The target is a DUF3060 domain-containing protein from Sphingomonadales, and the binder is an antibody Fv. The target sequence may represent a single domain of the protein.

Target sequence: MRLIRRVTVMAVAAVGLASLSAYAQDSFQGAGQNSQLDCAGKSAEIVGADNDLVITGACQRLEIQGASNRIRVDMAKNGIIEVTGASNTIHWTTPDGSRPRLRVTGAANRISGKAR

Starting Fv: VH: QVQLTESGPGLVAPSQSLSITCTVSGFSLTKYDAHWVRQPPGKGLEWLVVIDDEDYKLYNSALKSRLSISKDNSKSQVFLKMNSLQTDDTAMYYCARQRKSAYWGQGTTLTVSS VL: DIELTQSPATLSVTPGDSVSLSCRASQSILFALHWYQQKSHESPRLLIKYASTLDSGIPSRFSGSGSGTDFTLSINSVETEDFGMYFCQQPYGNSYTFGGGTKLEIK

A model of the two together, with the target as the first chain:
């Protein structure tokens, strides 16, 4: 199992020198792994196949590129789930049961959810 | 140790129904998929059906009207039923798990003959 | 249904040769393509999953490549134990079809 943290570097110029701000985003890459991730109110990216993942932390964005992943994810209200791949199963929850926005490319992906 | 073992009737008359059982051990059907695949003598592989850990089912489209799959998680068993058998249903029938690492049973032979 | 066409139908080689087997899908299946080996009187054995990922315990002389519609299984330096049938399968569509197979035989 690999957990790869993506650091989004936003260069901020100030008078003199800008302080660099980095925003950690959990990025998971694996095959056949069982793991738990924490969005910490931000985003998660999943790349791989045959993974079983539990994702907590009220994700604003979940991105999946892969196949046959099984994902349970705690989504923020008004979040987005993006899937590219095949035969992924995603069970989301939101505080009020509202459905995340979905963008799905591929076949046989199943995305469903309920109130938390 | 992961194992899958098929058992079935061996010989069945045309127009009758097939029932075969796959008994699994070393993993839970509440966490993994189960597939049925057949192979006529001297021919290639034909995928039949899958049932996943949440009872979602996907069937070979050409055979869907004759197939059903079910499982009993507490007994670690997966059941295949096929109706209206004909002689060209004669084949070796395998059950298999594909997620994480693949495992196949030894297969059970079905002969459809009068 | 998505058709998988394997070529050649038969491939005759000498141990030590390197070979490539082709599987072509009738429509894009992204990377969703498995490769199986089947020896005489045995159950199929998964070699490669999702185009390029070796299954556990498979020798590194096997490799897979391709995406979309064209896929290749490569065997670097064929060993005597590698002779047999090779099938591709797509777990992408509404029916997880197999290709017709390629027979790898000794020359």

The site spans several strands and their connecting loops. Small target residues such as Ala49, Gly66, Ala67 and Ala86 lie alongside the acidic Asp50 and Asp52 and the basic Arg70 and Arg110.

All structures and outcomes here are computed predictions, and none is an experimental measurement. Binder residues are marked VH or VL and numbered sequentially along each chain; unmarked residues belong to the target. The starting Fv is the first lead.

## Design 1: VH 56, VL 91 and 96

Problem: What follows from VH p.Tyr56Gln with VL p.Pro91Glu/p.Tyr96Gln?

Solution: The modelled interface deteriorates sharply, and no reliable pose emerges. In the current lead, VH Tyr56 rests against Arg110, VL Tyr96 hydrogen-bonds to Ser87, and VL Pro91 grazes Ala86 and Ser87. Losing the rings or adding a charge could be responsible.

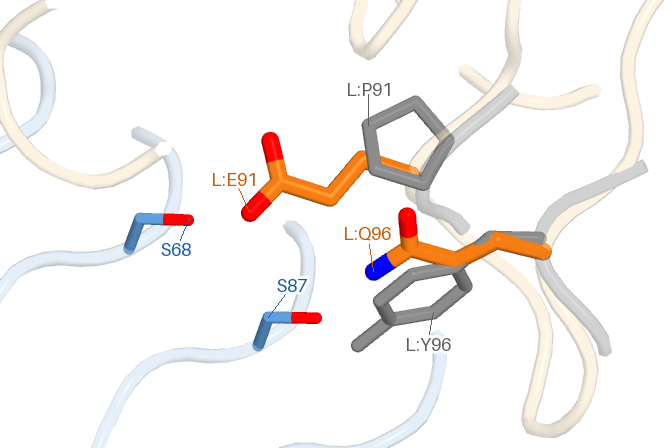
VL p.Pro91Glu/p.Tyr96Gln laid onto the earlier pose near Ser68 and Ser87, with old side chains gray, new ones orange and target residues blue. These views use one predicted model apiece and draw its polar contacts as dashes; the discussion ignores those that don't recur across predictions.

## Design 2: VL 31 and 50

Problem: How does VL p.Phe31Gln/p.Tyr50Asn fare?

Solution: The modelled interface deteriorates. VL Phe31 covers Gly66 and Ala67, whereas glutamine finds no lasting contact. VL Tyr50 lies on Ala49, Asp50 and Ala67 and hydrogen-bonds to Ser68; asparagine keeps only Ala49. Broad rings probably cover these small residues better than amides do.

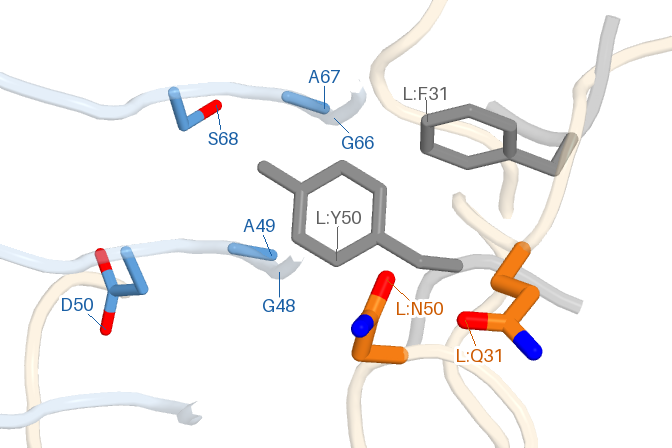
VL p.Phe31Gln/p.Tyr50Asn beside Ala49, Asp50, Gly66, Ala67 and Ser68.

## Design 3: VH 33, 56 and 99

Problem: What does VH p.Asp33Arg/p.Tyr56Asp/p.Arg99Gln do?

Solution: A steep deterioration leaves the modelled interface without a dependable pose. The mutations remove VH Tyr56 from Arg110 and take away VH Arg99, which forms a salt bridge with target Asp52 and hydrogen-bonds to the Asp50 and Ser68 backbone. Arginine at VH 33 may also repel nearby Arg70.

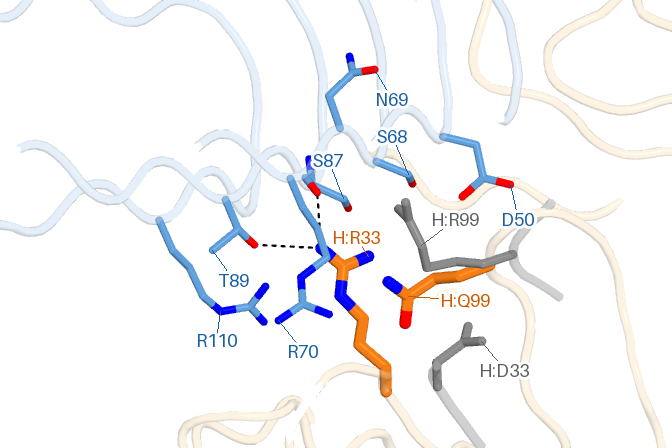
VH p.Asp33Arg/p.Arg99Gln with Asp50, Ser68, Arg70 and Arg110.

## Design 4: VH 56 and VL 50

Problem: What happens with VH p.Tyr56Phe and VL p.Tyr50Asn?

Solution: Here the modelled interface deteriorates. VH Phe56 preserves the packing on Arg110, but VL Asn50 again retains only Ala49. Since it also appears in design 2, the asparagine is the likelier cause.

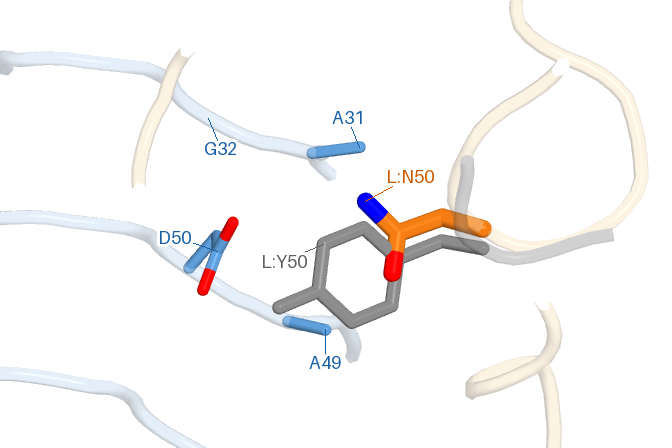
VL p.Tyr50Asn near Ala49 and Asp50, with the old binder laid onto the new pose.

## Design 5: VH 53 and VL 91

Problem: What comes of VH p.Asp53Trp with VL p.Pro91Leu?

Solution: The modelled interface improves, and both mutations enter the current lead. In CDR-H2, VH Trp53 trades aspartate's salt bridge with Arg70 for packing against Arg70 and Thr89. The pose shifts, and VH Asp33 now pairs with Arg70, so the Fv plausibly gains surface while keeping a charge partner. VL Leu91 only brushes Ala67 and Ser68, though its share cannot be separated.

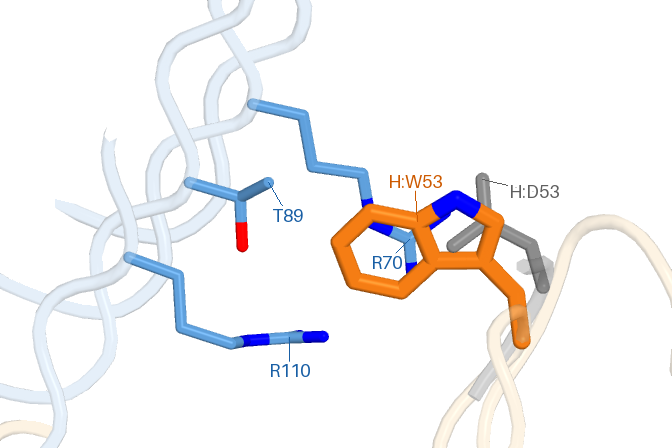
VH p.Asp53Trp with Arg70, Thr89 and Arg110.

## Design 6: VH 31 and 98, VL 91

Problem: Does anything change with VH p.Lys31Arg/p.Gln98Met and VL p.Leu91Ile?

Solution: The modelled interface holds about level, so the current lead stays. VH 31 bonds to Arg70 through its own backbone, which arginine preserves. VH Met98 skims Asp50 as glutamine does, and VL Ile91 remains as marginal as leucine.

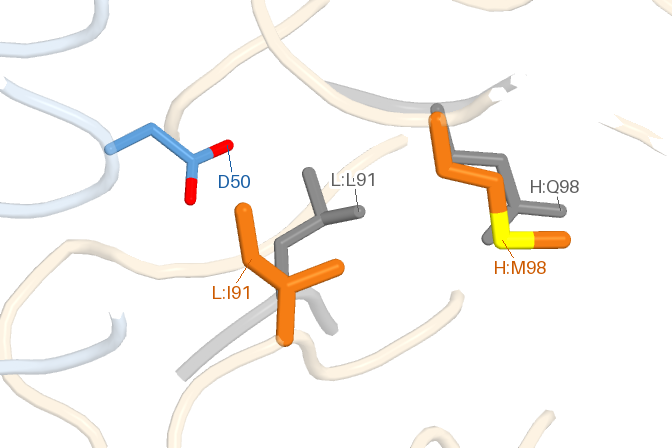
VH p.Gln98Met and VL p.Leu91Ile near Asp50.

## Design 7: VH 31 and 101, VL 94 and 96

Problem: What about VH p.Lys31Ser/p.Ser101Lys with VL p.Asn94Leu/p.Tyr96Lys?

Solution: Little changes in the modelled interface, and nothing is kept. VL Leu94 turns a glancing contact into packing on Ala107, while VL Lys96 loses the hydrogen bond tyrosine now makes to Ser68; these may cancel. VH Ser31 keeps the backbone bond, and VH 101 stays disengaged.

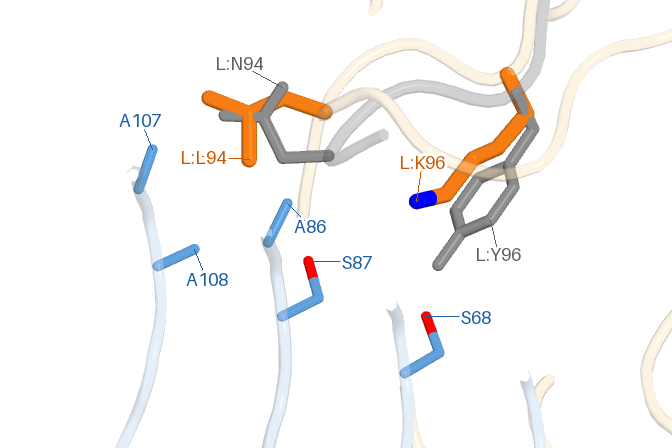
VL p.Asn94Leu/p.Tyr96Lys with Ser68, Ser87 and Ala107.

## Design 8: VH 56, VL 32 and 94

Problem: How does VH p.Tyr56Phe with VL p.Ala32Val/p.Asn94Phe compare?

Solution: The modelled interface improves, making this the current lead. VL Val32 and VL Phe94 settle against Ala49 and Ala107 respectively, which their predecessors only graze. VH Phe56 keeps Arg110 but lets go of Ala108, and VH Lys100 gains a hydrogen bond to the Gly32 backbone. Nonpolar cover for the alanines is a reasonable explanation, although no mutation is isolated.

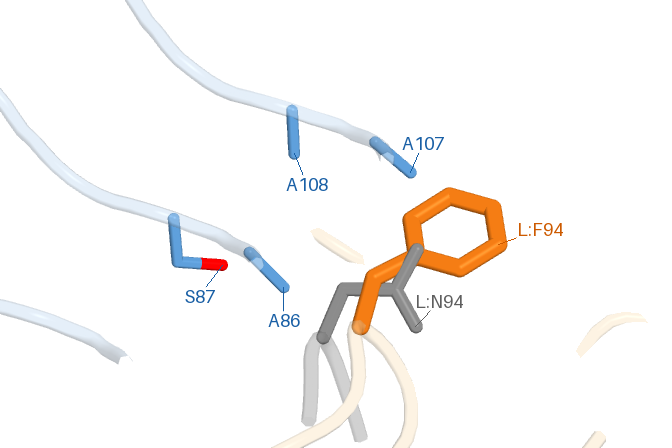
VL p.Asn94Phe near Ala86, Ala107 and Ala108.

## Design 9: VH 52 and 100, VL 91

Problem: What is the effect of VH p.Asp52Tyr/p.Lys100Gln with VL p.Leu91Ile?

Solution: The modelled interface deteriorates badly. VH Tyr52 contacts Ser87 but gives up the salt bridge to Arg110. VH Gln100 still lies on Gly32, yet loses lysine's salt bridge with target Asp52 and its hydrogen bonds to Asn34 and the Gly32 and Asp50 backbone. With VL Ile91 tolerated in design 6, the lost charge pairs are the main suspects.

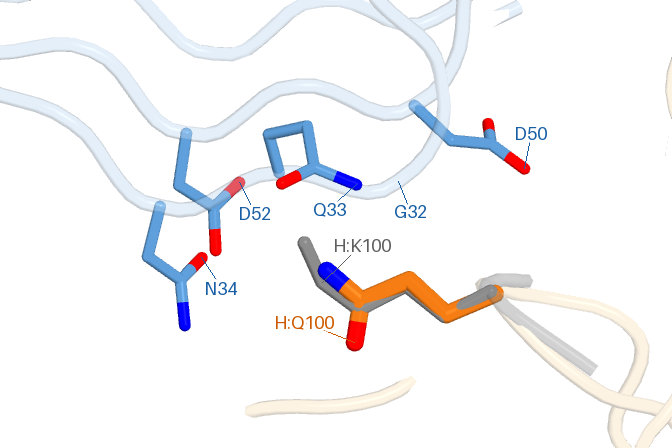
VH p.Lys100Gln with the target's Gly32, Asn34, Asp50 and Asp52.

## Design 10: VH 31 and VL 94

Problem: Where does VH p.Lys31Ser with VL p.Phe94Glu leave things?

Solution: The modelled interface is essentially unchanged, and so is the current lead. VH Ser31 maintains the backbone bond to Arg70, and VL Glu94 meets Ala107 as phenylalanine does. That contact apparently needs no ring, which cautions against crediting VL Phe94 for design 8.

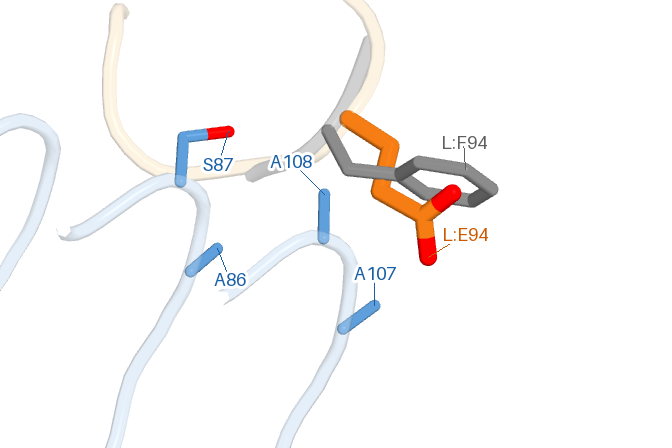
VL p.Phe94Glu beside Ala107 and Ala108.

## Design 11: VH 56 and 98

Problem: What results from VH p.Phe56Trp/p.Gln98Asp?

Solution: The modelled interface deteriorates. VH Trp56 reaches Ala108 as well as Arg110, while VH Asp98 loses glutamine's light touch on Asp50. The pose moves, and despite some gains, CDR-H3 loses hydrogen bonds to Gly32, Asn34 and Asn51. The bulkier ring or an acid near Asp50 could drive that movement.

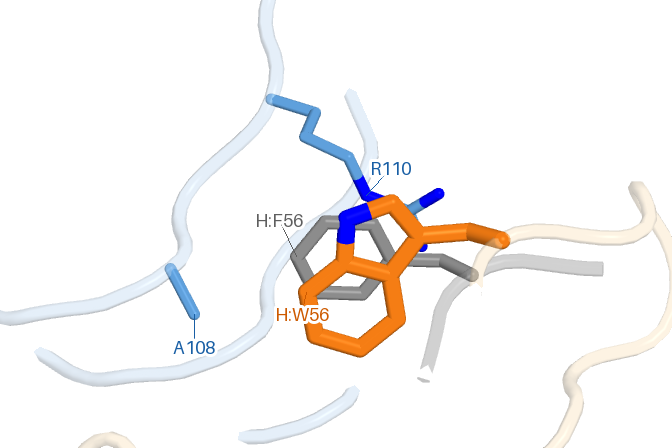
VH p.Phe56Trp with Ala108 and Arg110.

## Design 12: VH 54, VL 50 and 94

Problem: How does the Fv respond to VH p.Glu54Asp with VL p.Tyr50Thr/p.Phe94Pro?

Solution: Its modelled interface deteriorates. VL Thr50 keeps Ala31 but loses tyrosine's packing and hydrogen bond with Asp50. VH Asp54 holds Arg110 while dropping the bond to His91, and VL Pro94 still meets Ala107. As in designs 2 and 4, a short side chain at VL 50 seems to lack the reach.

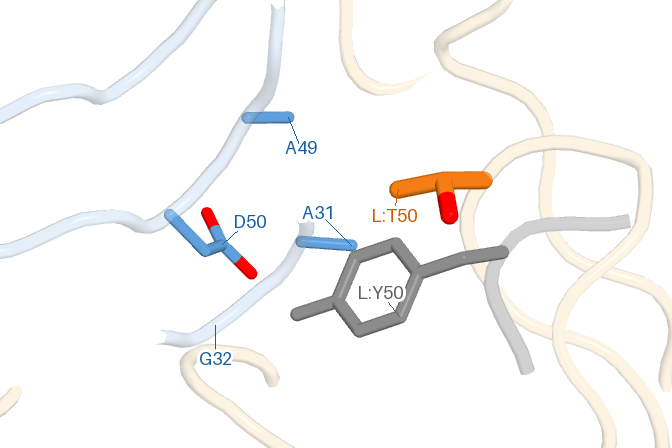
VL p.Tyr50Thr near Ala31, Ala49 and Asp50.

## Design 13: VH 58, VL 30 and 32

Problem: What do VH p.Leu58Pro and VL p.Leu30Tyr/p.Val32Ser bring?

Solution: They bring a deterioration in the modelled interface. VL Ser32 loosens valine's packing on Ala49, and VL Tyr30, like leucine, only skirts Gln65. VH Pro58 loses faint contacts with Ser87 and Ala108. Reduced nonpolar cover may matter, and proline could also strain CDR-H2.

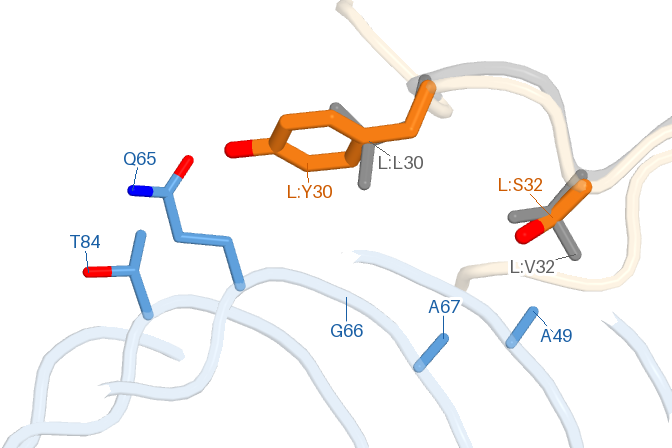
VL p.Leu30Tyr/p.Val32Ser with Ala49, Gln65, Ala67 and Thr84.

## Design 14: VH 31, 56 and 100, VL 92

Problem: What follows from VH p.Lys31Asp/p.Phe56Glu/p.Lys100Asn with VL p.Tyr92Lys?

Solution: The modelled interface deteriorates severely, with no trustworthy pose. Besides altering VH 31, the design removes the VH Phe56 ring from Arg110, the VL Tyr92 ring from Gly66 and Ala67, and the VH Lys100 charge from target Asp52. Blame cannot be divided among so many changes.

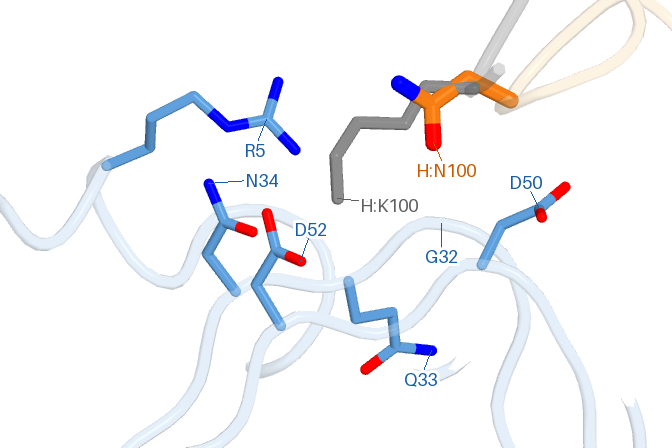
VH p.Lys100Asn with the target's Gly32, Asn34, Asp50 and Asp52.

## Design 15: VH 31 and VL 32

Problem: How does VH p.Lys31Arg with VL p.Val32Ile fare?

Solution: The modelled interface neither improves nor deteriorates appreciably, and the current lead stands. VL Ile32 sits on Ala49 as valine does, and VH Arg31 keeps the backbone bond. Elsewhere, VH Glu54 releases His91 and VL Tyr92 leaves Ala67, at no evident net cost.

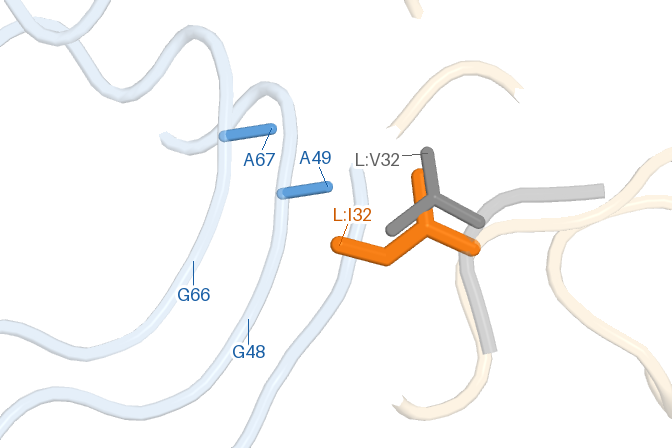
VL p.Val32Ile near Ala49 and Ala67.

## Design 16: VH 54 and 101, VL 53 and 96

Problem: What happens with VH p.Glu54Asp/p.Ser101Arg and VL p.Thr53Ile/p.Tyr96His?

Solution: The modelled interface improves, and all four mutations join the current lead. Their own contacts explain little: VH Asp54 keeps Arg110 but loses His91, VL Ile53 just reaches Ala31, and neither VH Arg101 nor VL His96 engages steadily. The gain may come from a shifted pose, in which VH Asp52 replaces VH Asp33 as the partner of Arg70 and VH Leu58 packs against Ala108.

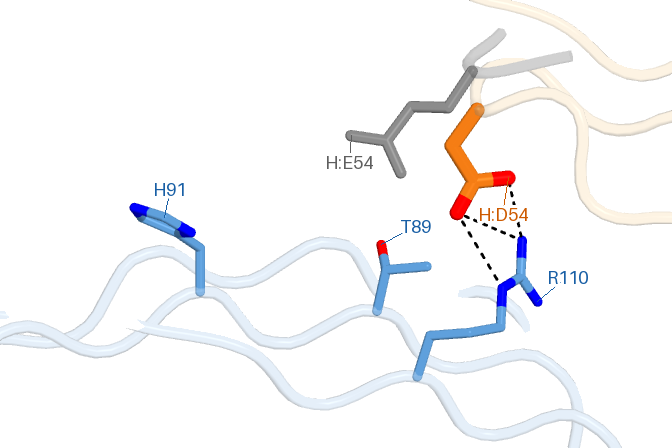
VH p.Glu54Asp with Thr89, His91 and Arg110.

## Design 17: VH 56, 58 and 99, VL 91

Problem: What comes of VH p.Phe56Asn/p.Leu58Val/p.Arg99Tyr with VL p.Leu91Ile?

Solution: The modelled interface deteriorates steeply. VH Tyr99 still lies against Asp50 and Arg70, but lacks arginine's salt bridge with target Asp52 and its bonds to the Asp50, Asn51 and Ser68 backbone. VH Asn56 and VH Val58 both lose Ala108, while VL Ile91 stays marginal. The salt bridges from VH Lys100 to target Asp52 and from VH Asp52 to Arg110 also vanish, suggesting an interdependent network.

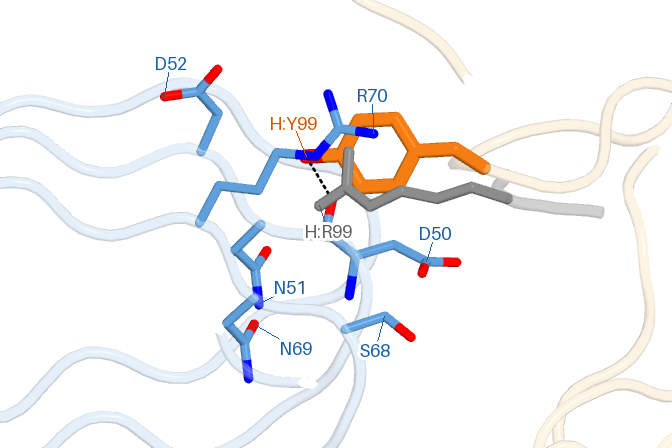
VH p.Arg99Tyr with the target's Asp50, Asn51, Asp52, Ser68 and Arg70.

## The resulting Fv

Design 16 is the best overall, with a confidently modelled interface that is greatly improved over the start. It carries VH p.Asp53Trp/p.Glu54Asp/p.Tyr56Phe/p.Ser101Arg and VL p.Ala32Val/p.Thr53Ile/p.Pro91Leu/p.Asn94Phe/p.Tyr96His.

Final Fv: VH: QVQLTESGPGLVAPSQSLSITCTVSGFSLTKYDAHWVRQPPGKGLEWLVVIDWDDFKLYNSALKSRLSISKDNSKSQVFLKMNSLQTDDTAMYYCARQRKRAYWGQGTTLTVSS VL: DIELTQSPATLSVTPGDSVSLSCRASQSILFVLHWYQQKSHESPRLLIKYASILDSGIPSRFSGSGSGTDFTLSINSVETEDFGMYFCQQLYGFSHTFGGGTKLEIK

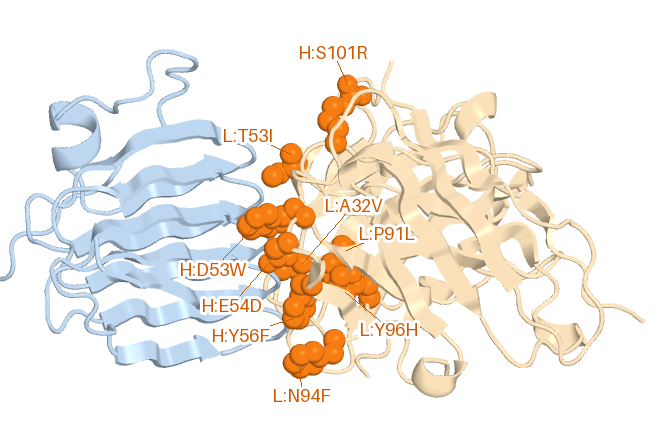
The whole final complex, with the target pale blue, the binder pale orange and side chains that differ from the start as orange spheres.

## What this target wants

The predictions favor long, positive side chains at VH 99 and 100, where arginine and lysine pair with target Asp52 and hydrogen-bond around Asp50. Opposite Arg70 and Arg110, they favor acids at VH 52 and 54, together with tryptophan at VH 53 and phenylalanine or tyrosine at VH 56, whose rings can lie along the arginines.

Over the glycine- and alanine-rich surface, the models prefer VL Phe31, VL Tyr50 and VL Tyr92, valine or isoleucine at VL 32, and VH Leu58 against Ala108. VH 31 and VL 94 appear more permissive.

The changes predicted to be worth avoiding are neutralizing VH 52, 99 or 100, shortening VL 50, and placing an amide or acid at VH 56. Each is seen only alongside other mutations, so these preferences remain inferences.